Our target was the CinA domain of a competence/damage-inducible protein from Actinomycetaceae.

Target sequence: MPVEEAVELIQQCSLNHVTVSVAESLTGGKLCSTLVDVPGVSAVLLGGVCTYDTKLKAQILGVDPSLLQSFGPVDRRVAIQMARGVCELTGSDLGIATTGVAGPGPQGLHPAGTVHVACVMGAVERHRLFHFMGDREAVRNQSVSAALSLAHDVLHFTRTDGND

The site spanned a stretch of strand and the helices and loops around it. Against it lay an 88-residue minibinder, which made contact through two helices and the long loop between them.

Starting binder: HRFLRFLLASLAYAYVALEFYLAEHNSAIAEDNGHAPPWEVFESEMTEEDRAEERAINEIYEEIEELIMELDALLAALGGDEGEEEAA

The binder's first helix crossed target residues L129 to H131. Its second helix faced the target's F71, R76 and R77, and its loop reached toward F132 and D153.

Every structure and outcome here was computed, and none was measured. Each variant was compared with the template, meaning the best design up to that point.

## Variant 1: E65F

We begin on the binder's second helix, where E65 touched the target's F71 and formed salt bridges with R76 and R77, but also sat near the negatively charged D75. Here's what E65F did to this binder: it raised predicted affinity. The phenylalanine packed against L67, F71 and R77, and binder E62 picked up a salt bridge to R77. A ring probably suited this partly hydrophobic patch better than a charge did. This variant became the template.

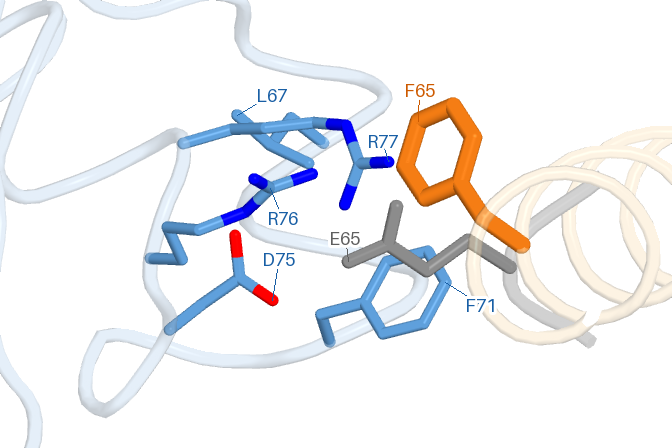
E65F beside target L67, F71, D75, R76 and R77, with the old side chain gray, the new one orange and target residues blue. Throughout, dashed lines are the polar contacts of just the one model drawn; the text follows the consensus of the predictions, so the two can differ.

## Variant 2: D72P

Farther along that helix, D72 hydrogen-bonded to the target's S70. For D72P, the model expected binding to fall. The binder could not be placed reliably, perhaps because proline both removed the hydrogen bond and strained the helix.

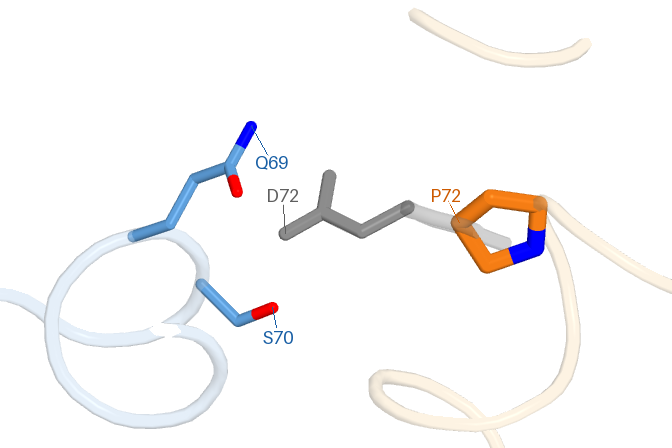
D72P beside target Q69 and S70.

## Variant 3: W39Y

In the binder's loop, W39 had lain against the target in the starting design, but had no consistent contact in this template. W39Y yielded a predicted binder about equivalent to the template, which stayed in place. The tyrosine only grazed target F130, while binder P38 met target F132 and binder E40 hydrogen-bonded to target S149. In this pose there was apparently little to lose.

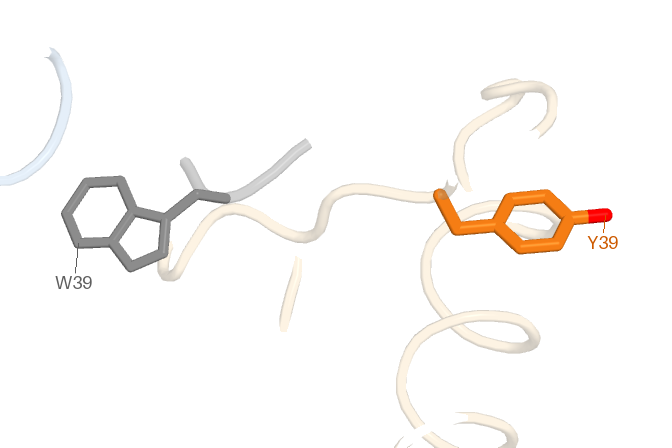
W39Y, with the old binder laid onto the new pose and no target residue near enough to draw.

## Variant 4: E40Y and F65W

Binder E40, in the loop, had no settled partner, while F65 lay against target L67, F71 and R77. Here's what E40Y and F65W did together: they sharply lowered predicted affinity. No trustworthy pose emerged. Tryptophan may have been too bulky, but either substitution could have been responsible.

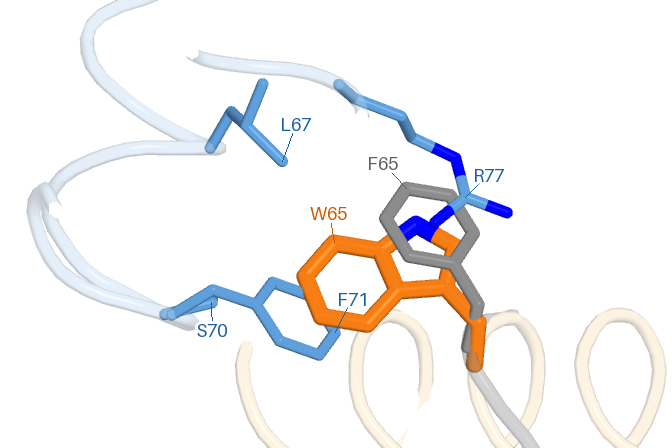
F65W near target L67, S70, F71 and R77, with the variant laid onto the template's pose.

## Variant 5: L22E

Now to the first helix, where L22 made no lasting contact with the target. For L22E, the model expected binding to rise substantially. The glutamate formed a salt bridge with target R76 and packed against L129. Binder E62 lost its bridge to R76, but E19, A23 and N26 gained contacts with target H110, F130 and R128, respectively. The new charge pair plausibly helped seat the whole helix, and L22E was carried forward.

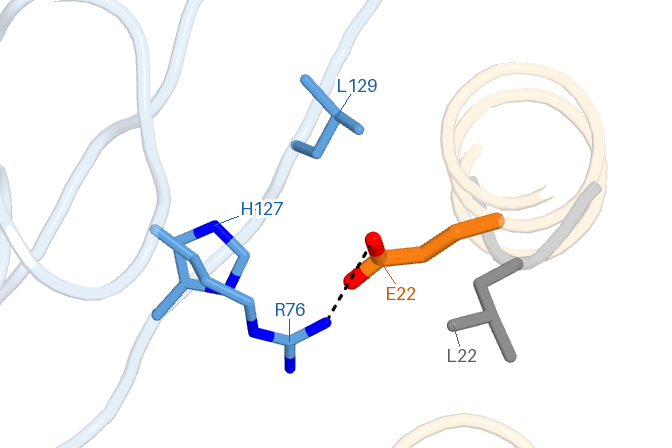
L22E beside target R76, H127 and L129.

## Variant 6: F65I

Binder F65 still covered target L67, F71 and R77. F65I yielded a much looser binder in the prediction. Isoleucine kept F71 and R77 but lost L67, and the salt bridges from binder E43 to target R128 and from binder E62 to target R77 disappeared. The shorter, branched side chain probably could not span the patch.

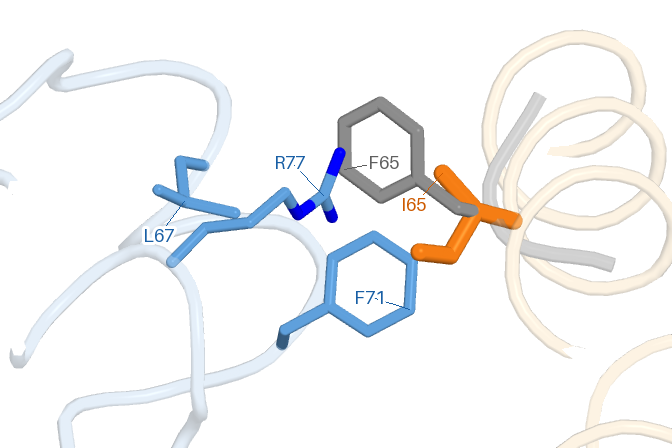
F65I beside target L67, F71 and R77.

## Variant 7: E43D and M69Q

The loop's E43 paired with target R126 and R128 and made a backbone hydrogen bond to D153. On the second helix, M69 touched target S66 and F71. Here's what E43D and M69Q did: they greatly reduced computed affinity. Aspartate kept R126 and D153 but lost R128, and glutamine merely brushed S66 and F71. Shorter reach, poorer hydrophobic packing or both could explain it.

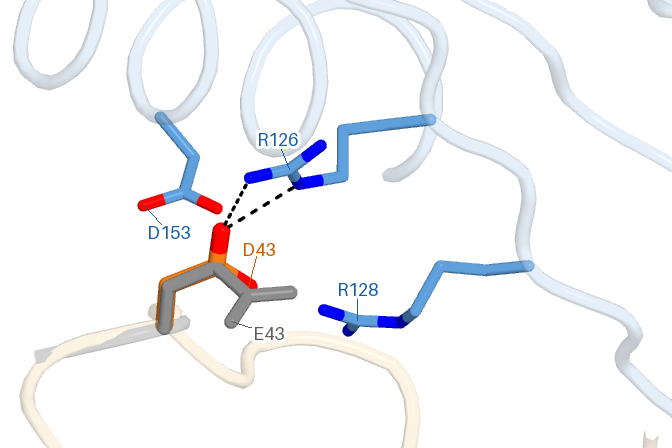
E43D beside target R126, R128 and D153.

## Variant 8: E43K and M69N

The same binder positions changed again, E43 by the target's arginines and M69 by its S66 and F71. For E43K with M69N, the model expected binding to fall steeply. There was no dependable pose to inspect. Lysine would plausibly be repelled by R126 and R128, though losing the methionine may also have mattered.

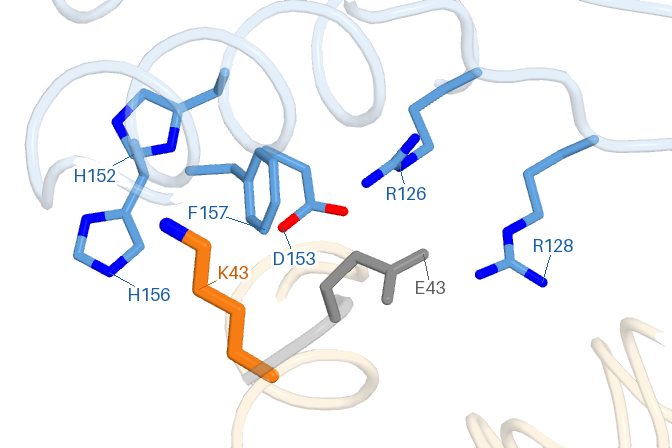
E43K near target R126, R128, D153 and F157, with the variant laid onto the template's pose.

## Variant 9: F42I

Next door in the loop, F42 rested against target D153. F42I yielded a binder predicted to hold the target more loosely. Isoleucine hardly reached D153, and on the first helix A23 lost target L129 and F130, while N26 lost its hydrogen bond to R128. The ring may therefore have helped position more than its own loop.

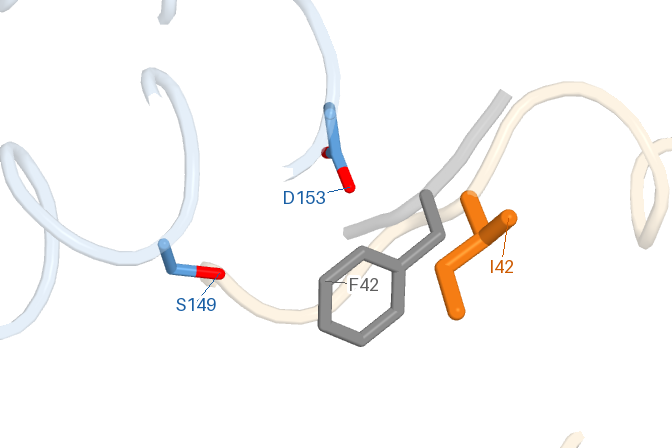
F42I beside target S149 and D153.

## Variant 10: N58Y and F65M

On the second helix, N58 hydrogen-bonded to target R76, and F65 occupied its patch beside F71. Here's what N58Y and F65M did to this binder: they lowered modelled affinity. Tyrosine packed against R76 without the hydrogen bond, and binder E22 and Y61 lost their contacts with that arginine. Methionine, like isoleucine, missed target L67. Either disturbance could account for the result.

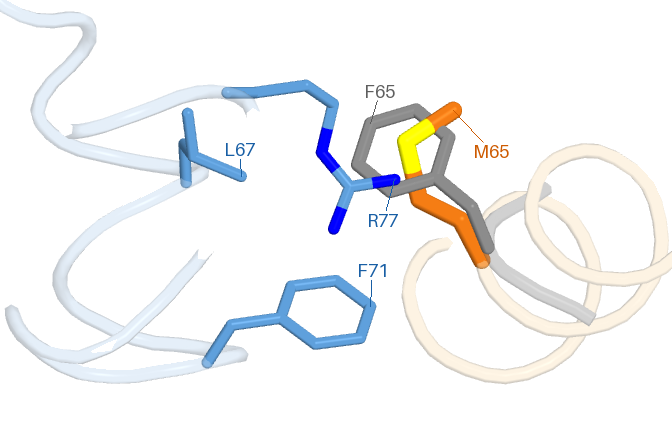
F65M beside target L67, F71 and R77.

## Variant 11: E19S

On the first helix, E19 hydrogen-bonded to target H110 and touched L129, although it sat near the like charge of D75. For E19S, the model expected binding to fall a long way. Serine kept only L129, and binder Y13 and N26 lost contacts too. Glutamate's reach to H110 seems to have outweighed any repulsion.

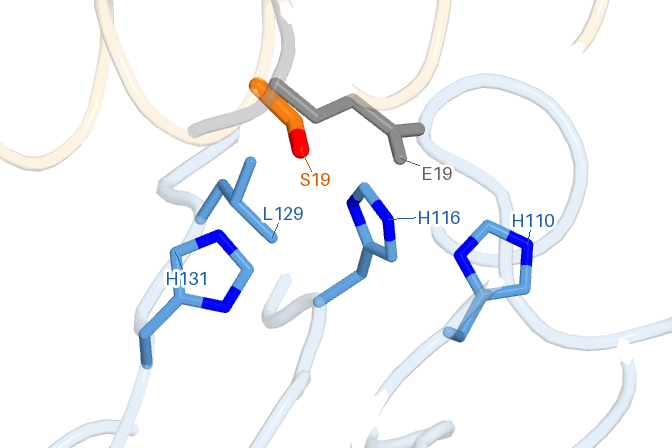
E19S beside target H110, H116, L129 and H131.

## Variant 12: W39Y and Y61H

In this template, the loop's W39 nestled among target F130, F132, Q142, S145 and A146, while Y61 on the second helix leaned on R76. W39Y with Y61H yielded a looser predicted binder. Y39 hydrogen-bonded to the backbone of target M133 but lost S145 and A146. H61 added a hydrogen bond to R76, and binder E19 lost its bond to H110. The new polar contacts apparently did not repay the losses.

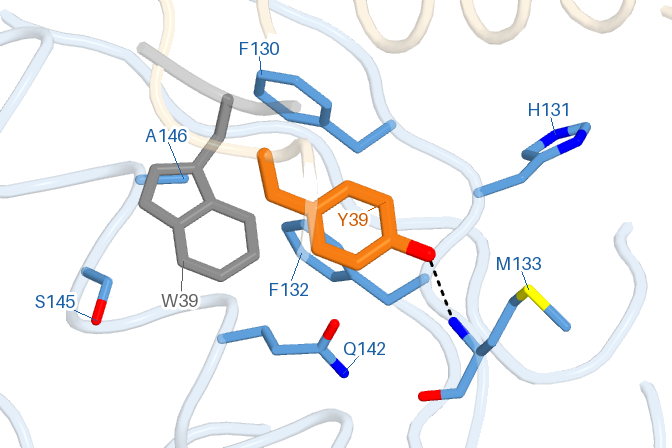
W39Y beside target F130, F132, M133, Q142, S145 and A146.

## Variant 13: F20N

Back on the first helix, F20 lay against target P111 and H131. Here's what F20N did: it cut predicted affinity severely. Asparagine hydrogen-bonded to H131 but lost P111, and binder E19, E22 and N26 also gave up contacts. A small amide was probably a poor replacement for a broad nonpolar face.

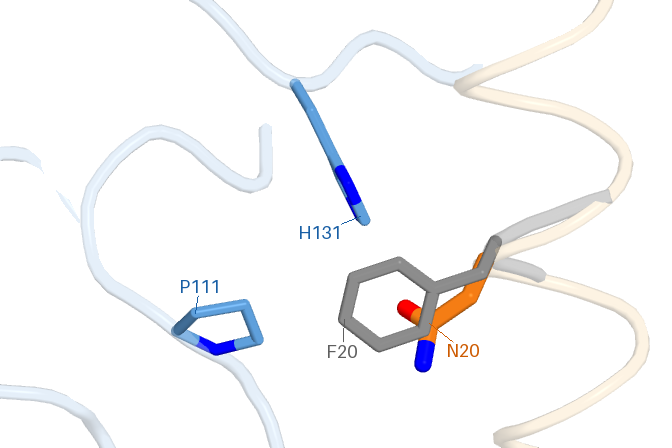
F20N beside target P111 and H131.

## Variant 14: W39Y

W39Y came up alone again, this time with the tryptophan seated between target F130 and F132 and the helix bearing Q142, S145 and A146. The model expected binding to fall sharply. Tyrosine only skimmed F130, and binder A23 and N26 lost contacts along the target's strand. Unlike in variant 3, there was extensive packing to lose, which likely explains the difference. The milder drop in variant 12 suggests that Y61H had partly compensated there.

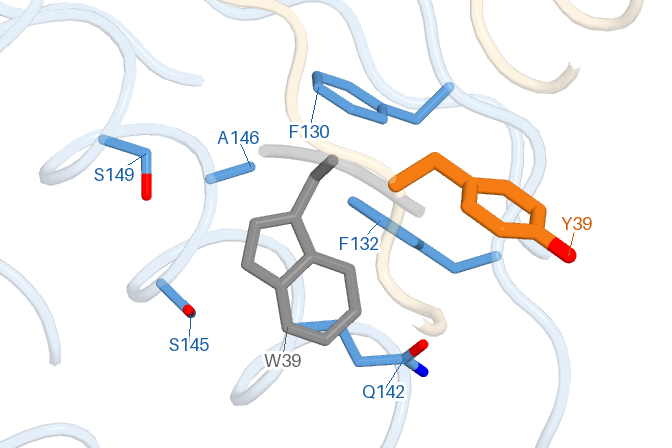
W39Y beside target F130, F132, Q142, S145, A146 and S149.

## Variant 15: P37K and E62D

The loop's P37 had no regular contact with the target, and E62 on the second helix paired with target R77. P37K and E62D, applied together, yielded a tighter predicted binder. Lysine formed a salt bridge with target E5, while aspartate preserved the one to R77. The added charge pair is a plausible cause, though neither substitution was tested alone. Both entered the template.

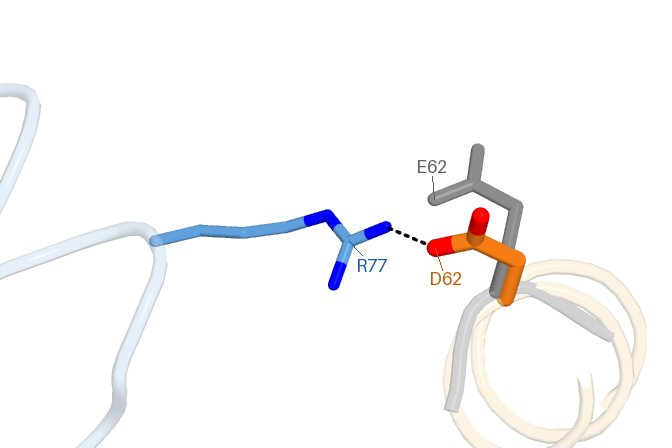
E62D beside target R77.

## Variant 16: F20T and E22Q

Binder F20 touched target P111 and H131, while binder E22 paired with R76 and touched L129. Here's what F20T and E22Q did: they lowered computed affinity by a wide margin. Threonine lost P111, as asparagine had. Glutamine traded the salt bridge for a hydrogen bond and lost L129. Both changes may have contributed.

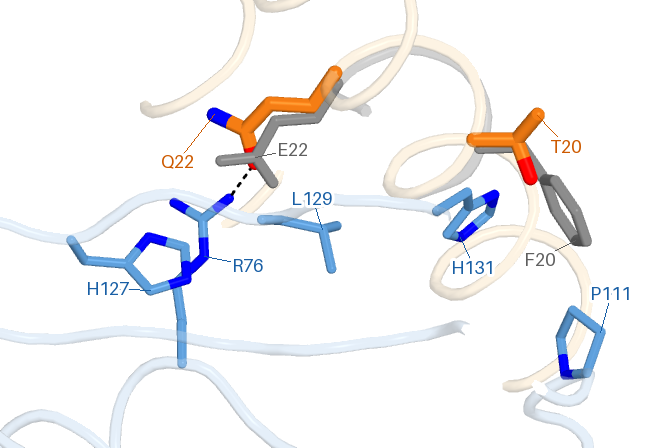
F20T and E22Q beside target R76, P111, H127, L129 and H131.

## Variant 17: E54D and D62I

On the second helix, E54 formed a salt bridge with target R128, as D62 did with R77. For E54D with D62I, the model expected binding to fall heavily. D54 kept its bridge, but isoleucine scarcely met R77. Losing the charge at 62 is the more visible explanation, although shortening residue 54 could also have been costly.

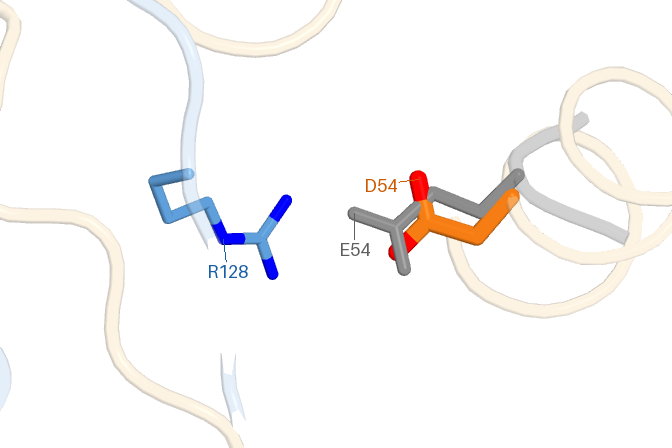
E54D beside target R128.

## Variant 18: Y61E and I68Y

Binder Y61 rested on target R76, and I68, along the same helix, on target F71. Y61E and I68Y yielded a binder predicted to grip the target more tightly. E61 and D62 now formed salt bridges with R76, while Y68 kept F71 and hydrogen-bonded to the backbone of S70. In exchange, binder E22 and N58 lost their polar links to R76, and E19 its bond to H110. The gains apparently outweighed the losses, though the credit cannot be divided. Both substitutions were kept.

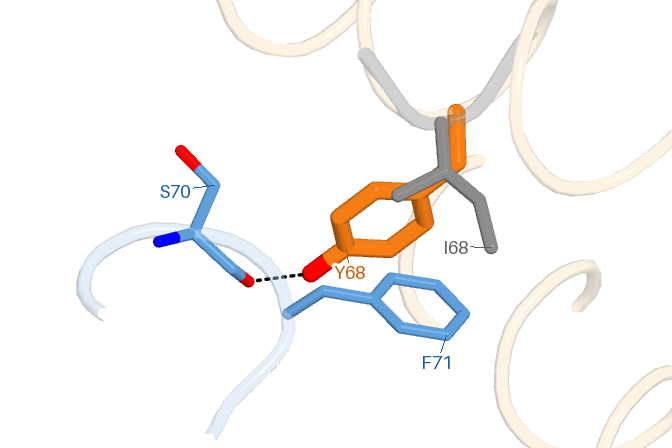
I68Y beside target S70 and F71.

## What the predictions favored

The best design overall was variant 18, carrying L22E, P37K, Y61E, E62D, E65F and I68Y. It was predicted to bind far better than the start, with a confidently modelled interface.

Final binder: HRFLRFLLASLAYAYVALEFYEAEHNSAIAEDNGHAKPWEVFESEMTEEDRAEERAINEIEDEIFELYMELDALLAALGGDEGEEEAA

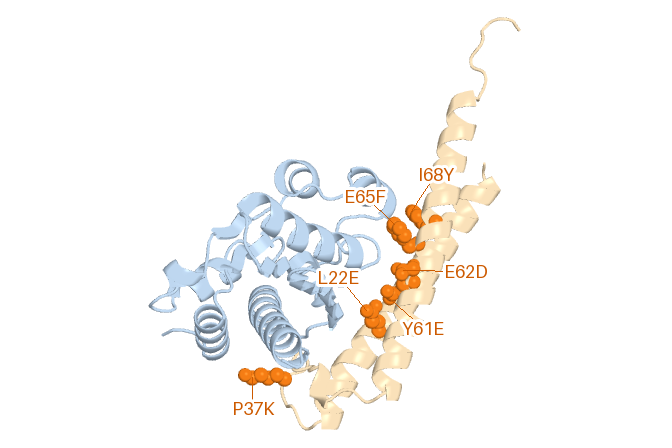
The whole final complex, with the target pale blue, the binder pale orange and side chains that differ from the start as orange spheres.

So what did this target want? First, the predictions favored aromatic side chains on the binder: F65 across target L67, F71 and R77, F20 against P111 and H131, W39 beside F130 and F132, and F42 against D153. Tyrosine at 68 also suited the edge of F71, though it arrived in a pair.

Second, they favored acidic residues facing the target's arginines: binder positions 22, 61 and 62 around R76 and R77, and 43 and 54 around R126 and R128. Among these, only E22 was tested alone, and its salt bridge later passed to other residues. Glutamate was also preferred to serine at 19, and lysine at 37 plausibly helped by meeting target E5.

The predictions argued against shrinking well-seated rings and against proline at helical position 72. With less certainty, because the substitutions came in pairs, they also disfavored removing or reversing those acidic charges, shortening E43, enlarging F65 to tryptophan, and replacing M69 with a polar amide.